A protein surface that combines exposed strand backbone with hydrophobic, polar and charged side chains asks a binder to satisfy hydrogen bonds and bury nonpolar groups at the same time. This was the problem posed by a DUF1990 domain-containing protein from Deinococcus. All structures and outcomes described here were model predictions, and experiments might show otherwise.

The target sequence was: MTSGDLIHEVVEVGQGEGVFRRAAAALGRWDTHRSWWLRVYPADEPPTPGQTVVIQVQAGRFSPLALAFCDRVTDVIDEPRRQGFTYATLPGHPERGAEAFLIEWDADDRVTFTVRAVSQPGWSLLRLVRPALAWLQGRATRQYLRAIARAAVAQNA

The starting minibinder, of 89 residues, was: MLIIVQIDKGENKEVDPEIIYKIAKALNEVQNSKDDDKEVTFTETVDGKKVTITVGKNSLKVEPDDPDFDLKASMEKLGDGEYLITIKN

In silico complex, binder last:
């Protein structure tokens, strides 16, 4: 089973410039990665092209086990109606994976948040734990979506 | 790159995530080097003790300044771009 190989989720998070700016600001602060179990390092600077980041996933609050995914920010989009970024596995390895996050404000005044994730098969040791990794990817995607949705509506709450 | 971190310490002690980030960054640097003997060394604080960490292409060494501080680490390559780091106290 390869359920973590492709994710493409698009959700509408609101309408208007205020929603767009709040969602984009939250994304630029790494709000998608600010929970007790899913964190990015460093998190004190916005995503920057060429930046090396570590995505850390804790198995439990007091668990002795953690996963650290070492990636590089490959692309940053900073346009009047589109803001986002992509990070991908570091170059020089046969394993490939990427996650992309995009806030768009379209002509119909809708604001959407898109999360895309892809990975290439070939994690030799991790084949045995693929269902757990797929579950973690799904949980992470839900965290990403919730963080941006909350930020989009914060002034109205 | 994927790093699995396993902490095998006798008490509920956490490893500062910043240290894991620095190890991962150093490992990426040495893996992309043409020098097979490339190493990256840095210092950190673990449980109030100064520790020198050296990352090589296939090695991870921790050396506490305090000889009575029992901290050990090892690194095992599990596959291309996959590593297991074990930290024991």
């Amino acid at each position: 089973m390869t359920s973590g190989d492709l994710i493409h989720e698009v959700v509408e998070v609101g309408q208007g410039e205020g929603v767009f700016r709040r969602a984009a600001a939250a994304l630029g602060r790494w709000d998608t990665h600010r929970s007790w179990w899913l964190r990015v390092y460093p998190a004190d600077e916005p995503p920057t092209p060429g930046q090396t980041v570590v995505i850390q996933v804790q198995a439990g609050r007091f668990s002795p086990l953690a996963l650290a995914f070492c990636d590089r920010v490959t692309d940053v989009i900073d346009e009047p109606r589109r803001q986002g970024f992509t990070y991908a596995t570091l170059p020089g390895h046969p394993e490939r994976g990427a996650e992309a996050f995009l806030i768009e404000w379209d002509a119909d005044d809708r604001v959407t948040f898109t999360v895309r994730a892809v990975s290439q098969p070939g994690w030799s040791l991790l084949r045995l734990v693929r269902p757990a990794l797929a579950w973690l990817q799904g949980r992470a995607t839900r965290q990403y979506l919730r963080a941006i949705a909350r930020a989009a509506v914060a002034q109205n709450a | 790159m994927l790093i699995i971190v396993q902490i095998d310490k006798g008490e509920n002690k956490e490893v500062d995530p910043e240290i894991i980030y620095k190890i991962a960054k150093a490992l990426n640097e040495v893996q992309n080097s043409k020098d097979d003997d490339k190493e990256v060394t840095f210092t950190e604080t673990v449980d109030g003790k100064k520790v020198t960490i050296t990352v090589g292409k296939n090695s991870l060494k921790v050396e506490p300044d305090d000889p009575d501080f029992d901290l050990k680490a090892s690194m095992e390559k599990l596959g291309d771009g996959e590593y297991l780091i074990t930290i024991k106290n």

The binder's first strand paired with the target backbone from Pro64 to Cys70, while its first helix lay over target Tyr41, Pro42 and Val54. Each mutant was made from, and compared with, the best design at that point, termed the template.

With V5W in the first strand and A24F in the first helix, computed binding went down. Phe24 reached target Val54, Ala68, Phe69 and Cys70, but binder positions 5 and 7 lost their backbone hydrogen bonds to target Ala66 and Pro64. The added packing apparently did not repay the broken strand pairing.

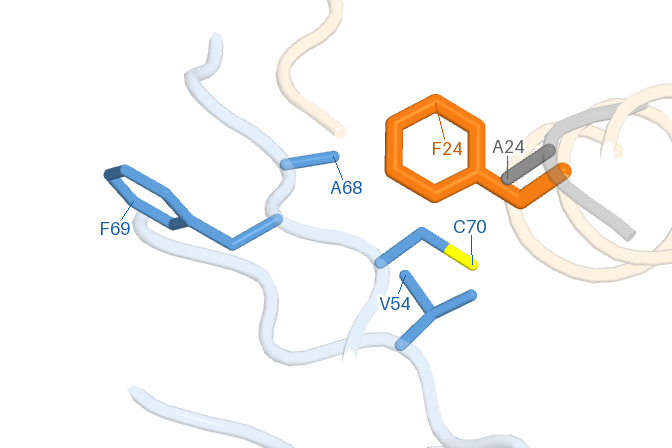
A24F is shown with the old side chain in gray, the new one in orange, and target Val54, Ala68, Phe69 and Cys70 in blue. Each close-up shows one of several predicted models, with close polar atoms joined by dashes; only those that persist from model to model count as bonds in the text.

The helix substitutions P17K and Y21L were predicted to diminish binding. Position 17 moved from target Tyr41 to Gln56 and brought a positive charge near target Arg39. Leu21 retained target Tyr41 and Val54 but, lacking the broad tyrosine ring, no longer reached Pro42. Either change could have been responsible.

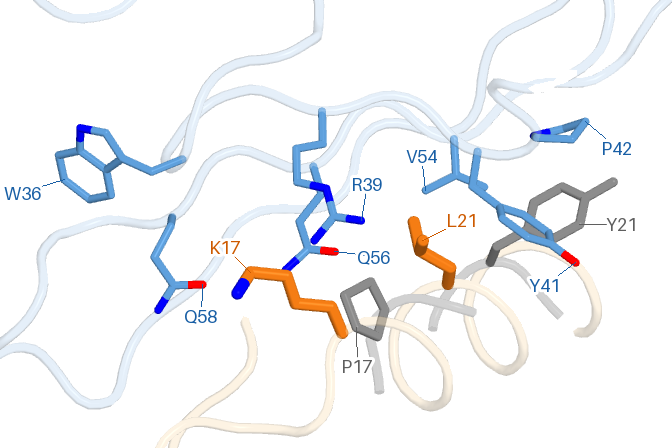
P17K and Y21L are shown with target Arg39, Tyr41, Pro42, Val54 and Gln56.

Combining A24L with L78A in the fifth strand made the modelled interaction much weaker. Ala24 had grazed target Val54 and Cys70, and Leu78 had rested against target Leu125. The mutant could not be placed reliably, so its contacts offered no explanation.

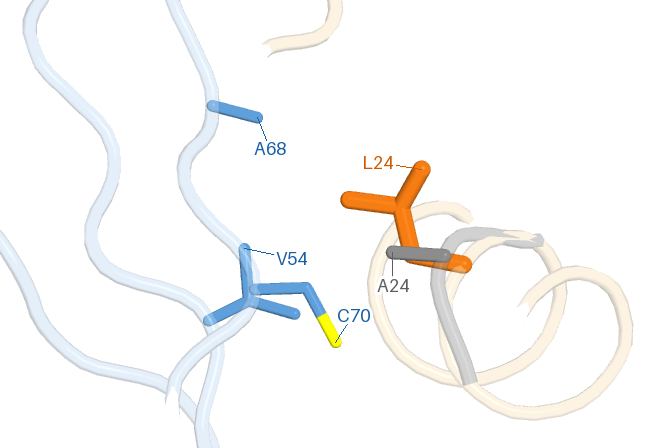
A24L is shown with target Val54, Ala68 and Cys70.

L2Y in the first strand and N28D in the helix were together expected to hurt binding. Tyr2 kept the leucine's target partners, Leu67, Phe69 and Leu126, while Asp28 remained on target Leu90, perhaps a poor neighbour for a carboxylate. Binder Glu14 gained a salt bridge to target Arg39, but binder Glu82 left target Leu126.

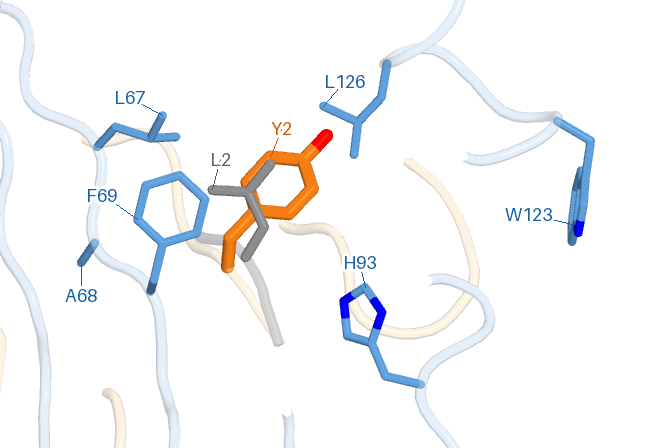
L2Y is shown with target Leu67, Phe69 and Leu126.

V5I and the helix substitution N32M left computed binding essentially unchanged. Ile5, β-branched like valine, preserved the backbone bond to target Ala66 and added side-chain contact there. Asn32 had only brushed target Pro91, and Met32 found no lasting partner. Neither was retained.

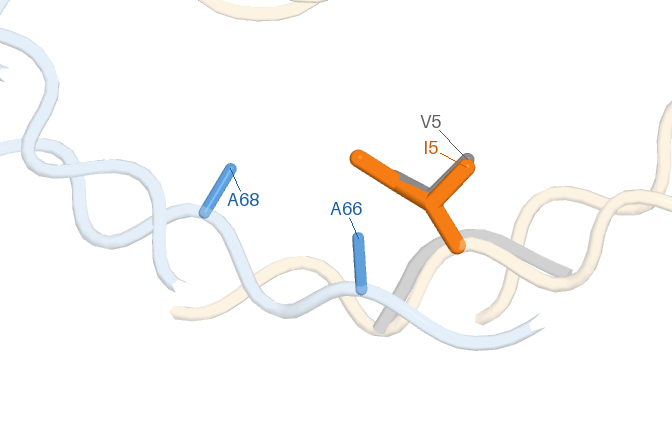
V5I is shown with target Ala66 and Ala68.

With I7T in the first strand and N12H in the following loop, the modelled interaction became stronger. Thr7 kept the backbone bond to target Pro64. Whereas Asn12 had no persistent contact, His12 lay against target Gln58 and Phe62 and hydrogen-bonded to the Ser63 backbone, a plausible benefit of a ring that is both flat and polar. The helix also gained contacts with target Arg39, Tyr41 and Gln56, although binder contacts with target Leu90 and Pro94 lapsed. This mutant became the template.

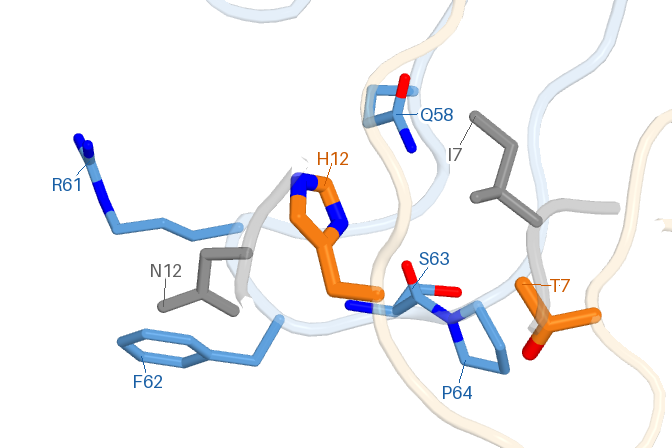
I7T and N12H are shown with target Gln58, Phe62, Ser63 and Pro64, with the old binder laid onto the new pose.

M1I with H12S lowered computed binding sharply. Ile1 engaged target Cys70 as methionine had, and Ser12 hydrogen-bonded to target Gln58 and Ser63 but lost the ring's packing against Gln58 and Phe62. Binder Tyr21 and Ala24 also left target Pro42 and Cys70. Polar contacts may have been a poor replacement for the ring, though M1I could have contributed.

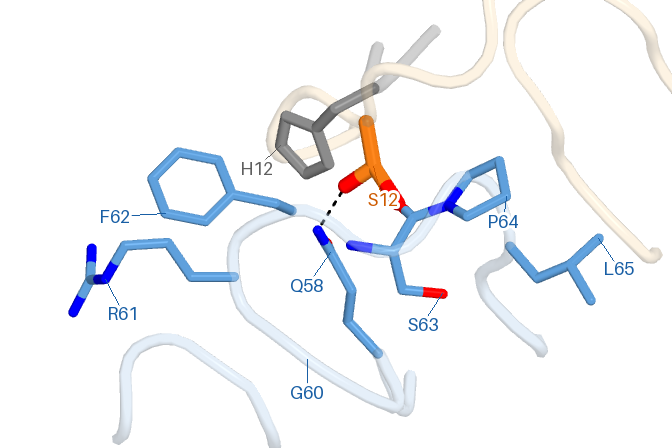
H12S is shown with target Gln58, Phe62, Ser63 and Pro64.

T7W and A24M were predicted to make little difference. Trp7 preserved the backbone bond and spread across target Pro64, Leu65 and Ala66, while Met24 added target Thr52 to the alanine's contact with Cys70. The extra contact brought no evident return, and the template stood.

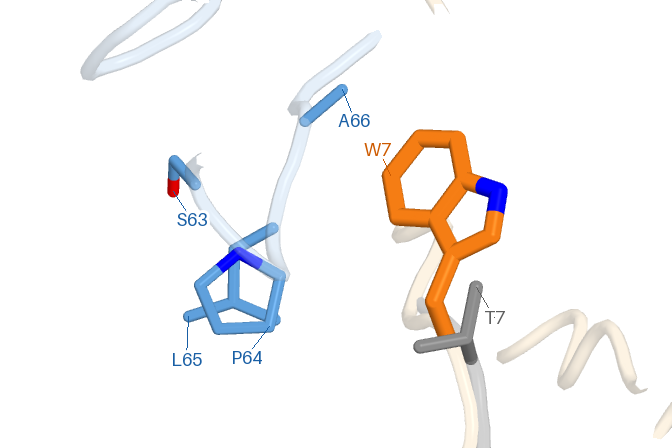
T7W is shown with target Pro64, Leu65 and Ala66.

P17K alone was predicted to boost binding. The proline had rested on target Arg39 and Gln56; the long, flexible lysine lay along target Tyr41 and Gln56 and hydrogen-bonded to Gln58. Its backbone, which unlike proline's has an amide hydrogen, also bonded to Gln56. These gains presumably outweighed repulsion from Arg39. The substitution was retained, and it cast suspicion on Y21L in the earlier pair, although the templates differed.

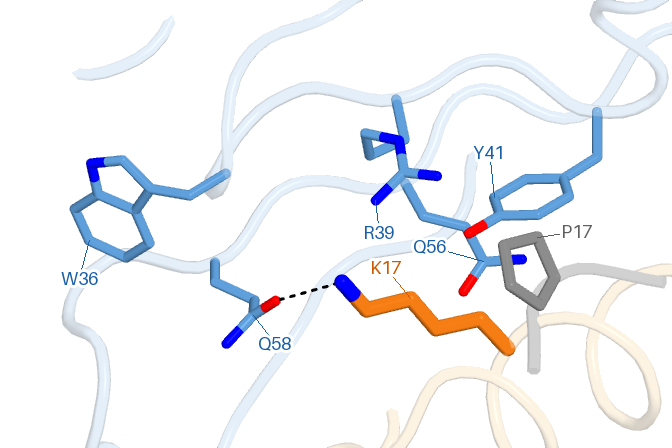
P17K is shown with target Arg39, Tyr41, Gln56 and Gln58.

The modelled interaction held steady with T7F and H12W. Phe7 maintained the backbone bond to target Pro64. His12 had by now settled on target Pro64, Leu65 and Ala66; Trp12 instead contacted target Gln58 and Ala66 and bonded to the Ser63 backbone. Another hydrogen-bonding ring thus seemed acceptable, but neither substitution was kept.

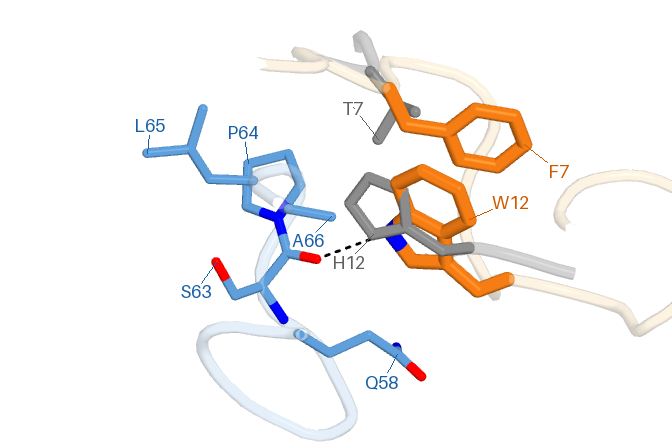
T7F and H12W are shown with target Gln58, Ser63, Pro64 and Ala66.

K17D with N32I was expected to hurt binding severely. Asp17 replaced the lysine's repulsion with a salt bridge to target Arg39 and hydrogen-bonded to Tyr41 and Gln56. However, binder Glu14 lost its own bonds to Arg39 and Tyr41, suggesting competition between the carboxylates, and binder Ile20 left Gln56. Position 32 had no stable contact before or after.

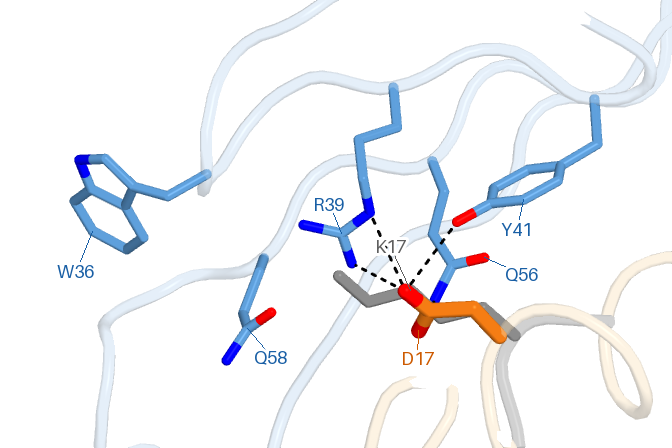
K17D is shown with target Arg39, Tyr41, Gln56 and Gln58.

When L2Y was paired with D16V in the helix, computed binding went up. Tyr2 kept target Phe69 and Leu126 but not Leu67, and binder Glu82 moved away from target Glu95 and Leu126 to contact Ser124 and hydrogen-bond to the Leu125 backbone. Relief of repulsion between the glutamates may have helped. Position 16 had no steady partner in either form, yet L2Y had never been tested alone, so neither substitution could take sole credit. Both entered the template.

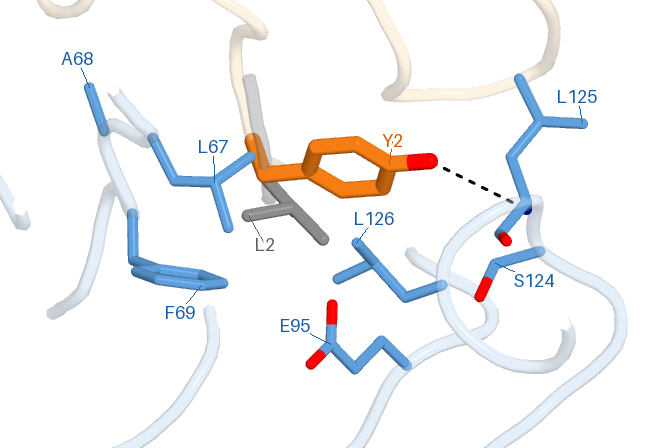
L2Y is shown with target Phe69, Glu95, Ser124, Leu125 and Leu126.

K17D by itself weakened the modelled interaction. The aspartate again bonded to target Arg39 and Tyr41 at the expense of binder Glu14, and binder His12 lost its bond to the target Ser63 backbone. An apparently complementary charge seemed only to take over an existing salt bridge.

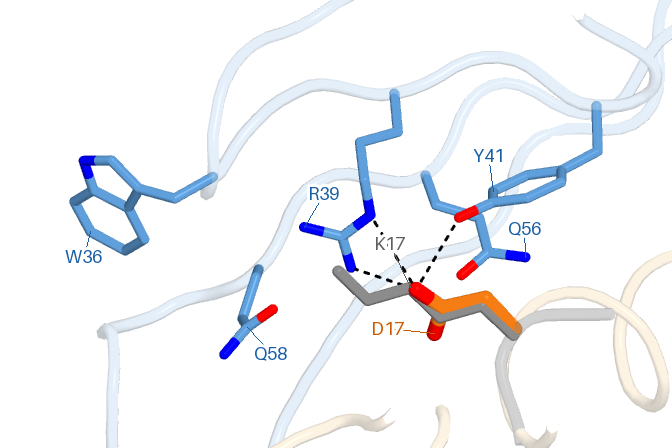
K17D is shown with target Trp36, Arg39, Tyr41 and Gln56.

T7Q had no appreciable effect on computed binding and was not retained. Gln7 kept the backbone pairing with target Pro64 but lost the threonine's additional hydrogen bond, and the binder loop shed contacts with target Gln58 and Ser63. Position 7 appeared to act mainly through its backbone.

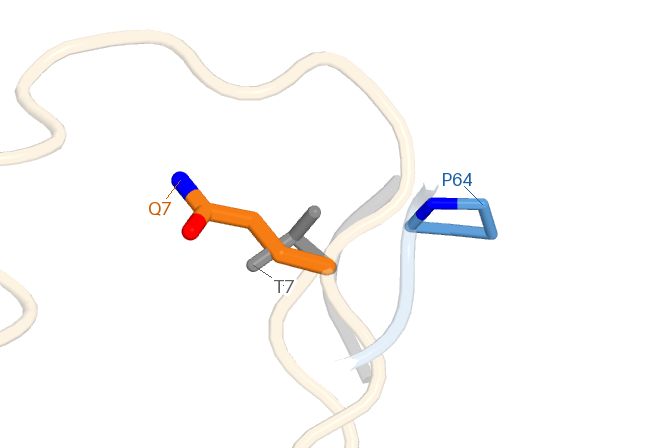
T7Q is shown with target Pro64.

I3R in the first strand and D80L in a loop were predicted to diminish binding greatly. Ile3 had paired with the backbone of target Ala68, whereas Asp80 had only skimmed target Pro94. A charge within the paired strand was the likelier cause, but no dependable complex emerged to support this.

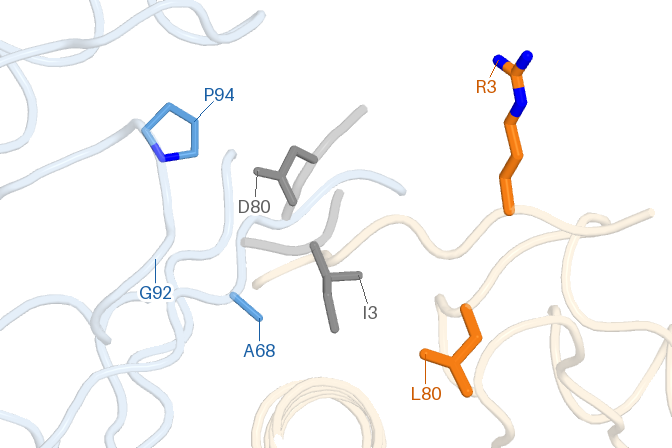
I3R and D80L are shown with target Ala68, Gly92 and Pro94, with the mutant laid onto the template's pose.

With G10K in the loop and Y21K in the helix, computed binding fell steeply. Lys10 lost the glycine's backbone bond to target Ser63, and Lys21 kept target Tyr41 but not Pro42 or Val54. The binder shifted, its Lys13 taking up Ser63 and its Ile20 moving onto Tyr41 and Val54. Loss of the glycine's conformational freedom, the aromatic ring or both could have been to blame.

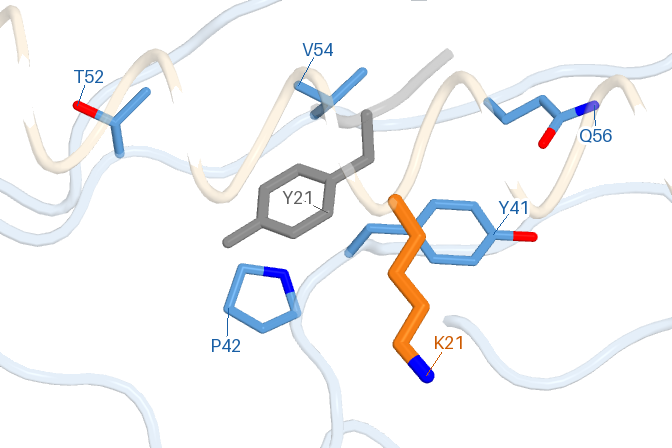
Y21K is shown with target Tyr41, Pro42 and Val54.

The helix substitutions E18D and A24L left the modelled interaction far weaker. The shorter Asp18 no longer reached target Tyr41. Leu24 extended beyond target Val54 to Ala68, Phe69 and Cys70, while binder Met1, His12 and Glu14 each lost packing. Leucine may have wedged the surfaces apart where flexible methionine could adapt, although its effect was not isolated.

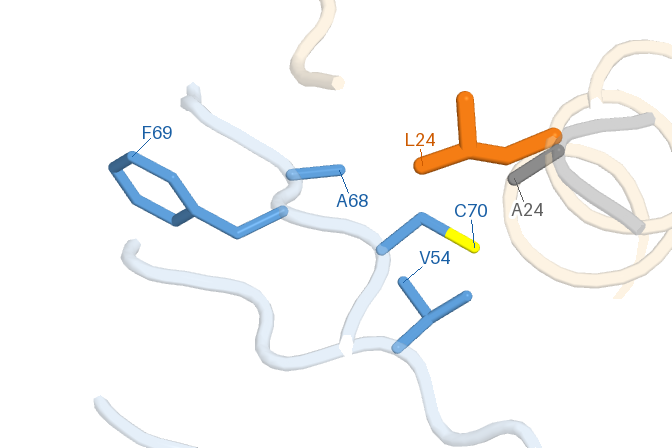
A24L is shown with target Val54, Ala68, Phe69 and Cys70.

The best design overall carried L2Y, I7T, N12H, D16V and P17K. It was predicted to bind far better than the starting design, through a confidently modelled interface.

Its sequence was: MYIIVQTDKGEHKEVVKEIIYKIAKALNEVQNSKDDDKEVTFTETVDGKKVTITVGKNSLKVEPDDPDFDLKASMEKLGDGEYLITIKN

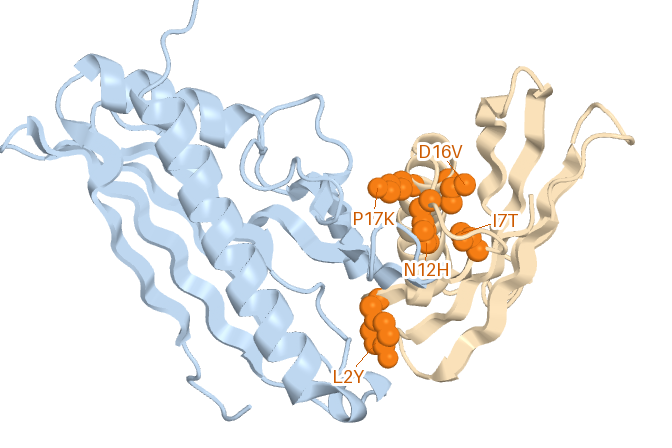
The final complex is shown with the target in pale blue, the binder in pale orange and the substituted side chains as orange spheres.

Taken together, the predictions favored a first strand whose positions 1, 3, 5 and 7 stayed paired with target Cys70, Ala68, Ala66 and Pro64. Binder position 5 accepted valine or isoleucine, position 7 tolerated varied side chains, and leucine or tyrosine at position 2 covered target Phe69 and Leu126. In the binder loop, they favored glycine at 10 and a hydrogen-bonding ring at 12. In the helix, they favored Glu14 as the partner of target Arg39, lysine at 17 beside target Gln56, and Tyr21 over target Tyr41, Pro42 and Val54, with alanine sufficient at 24. The clearest choice to avoid was aspartate at binder position 17. Arginine at 3, tryptophan at 5, serine at 12, leucine or lysine at 21, and leucine or phenylalanine at 24 were also disfavored, though only on the evidence of paired substitutions.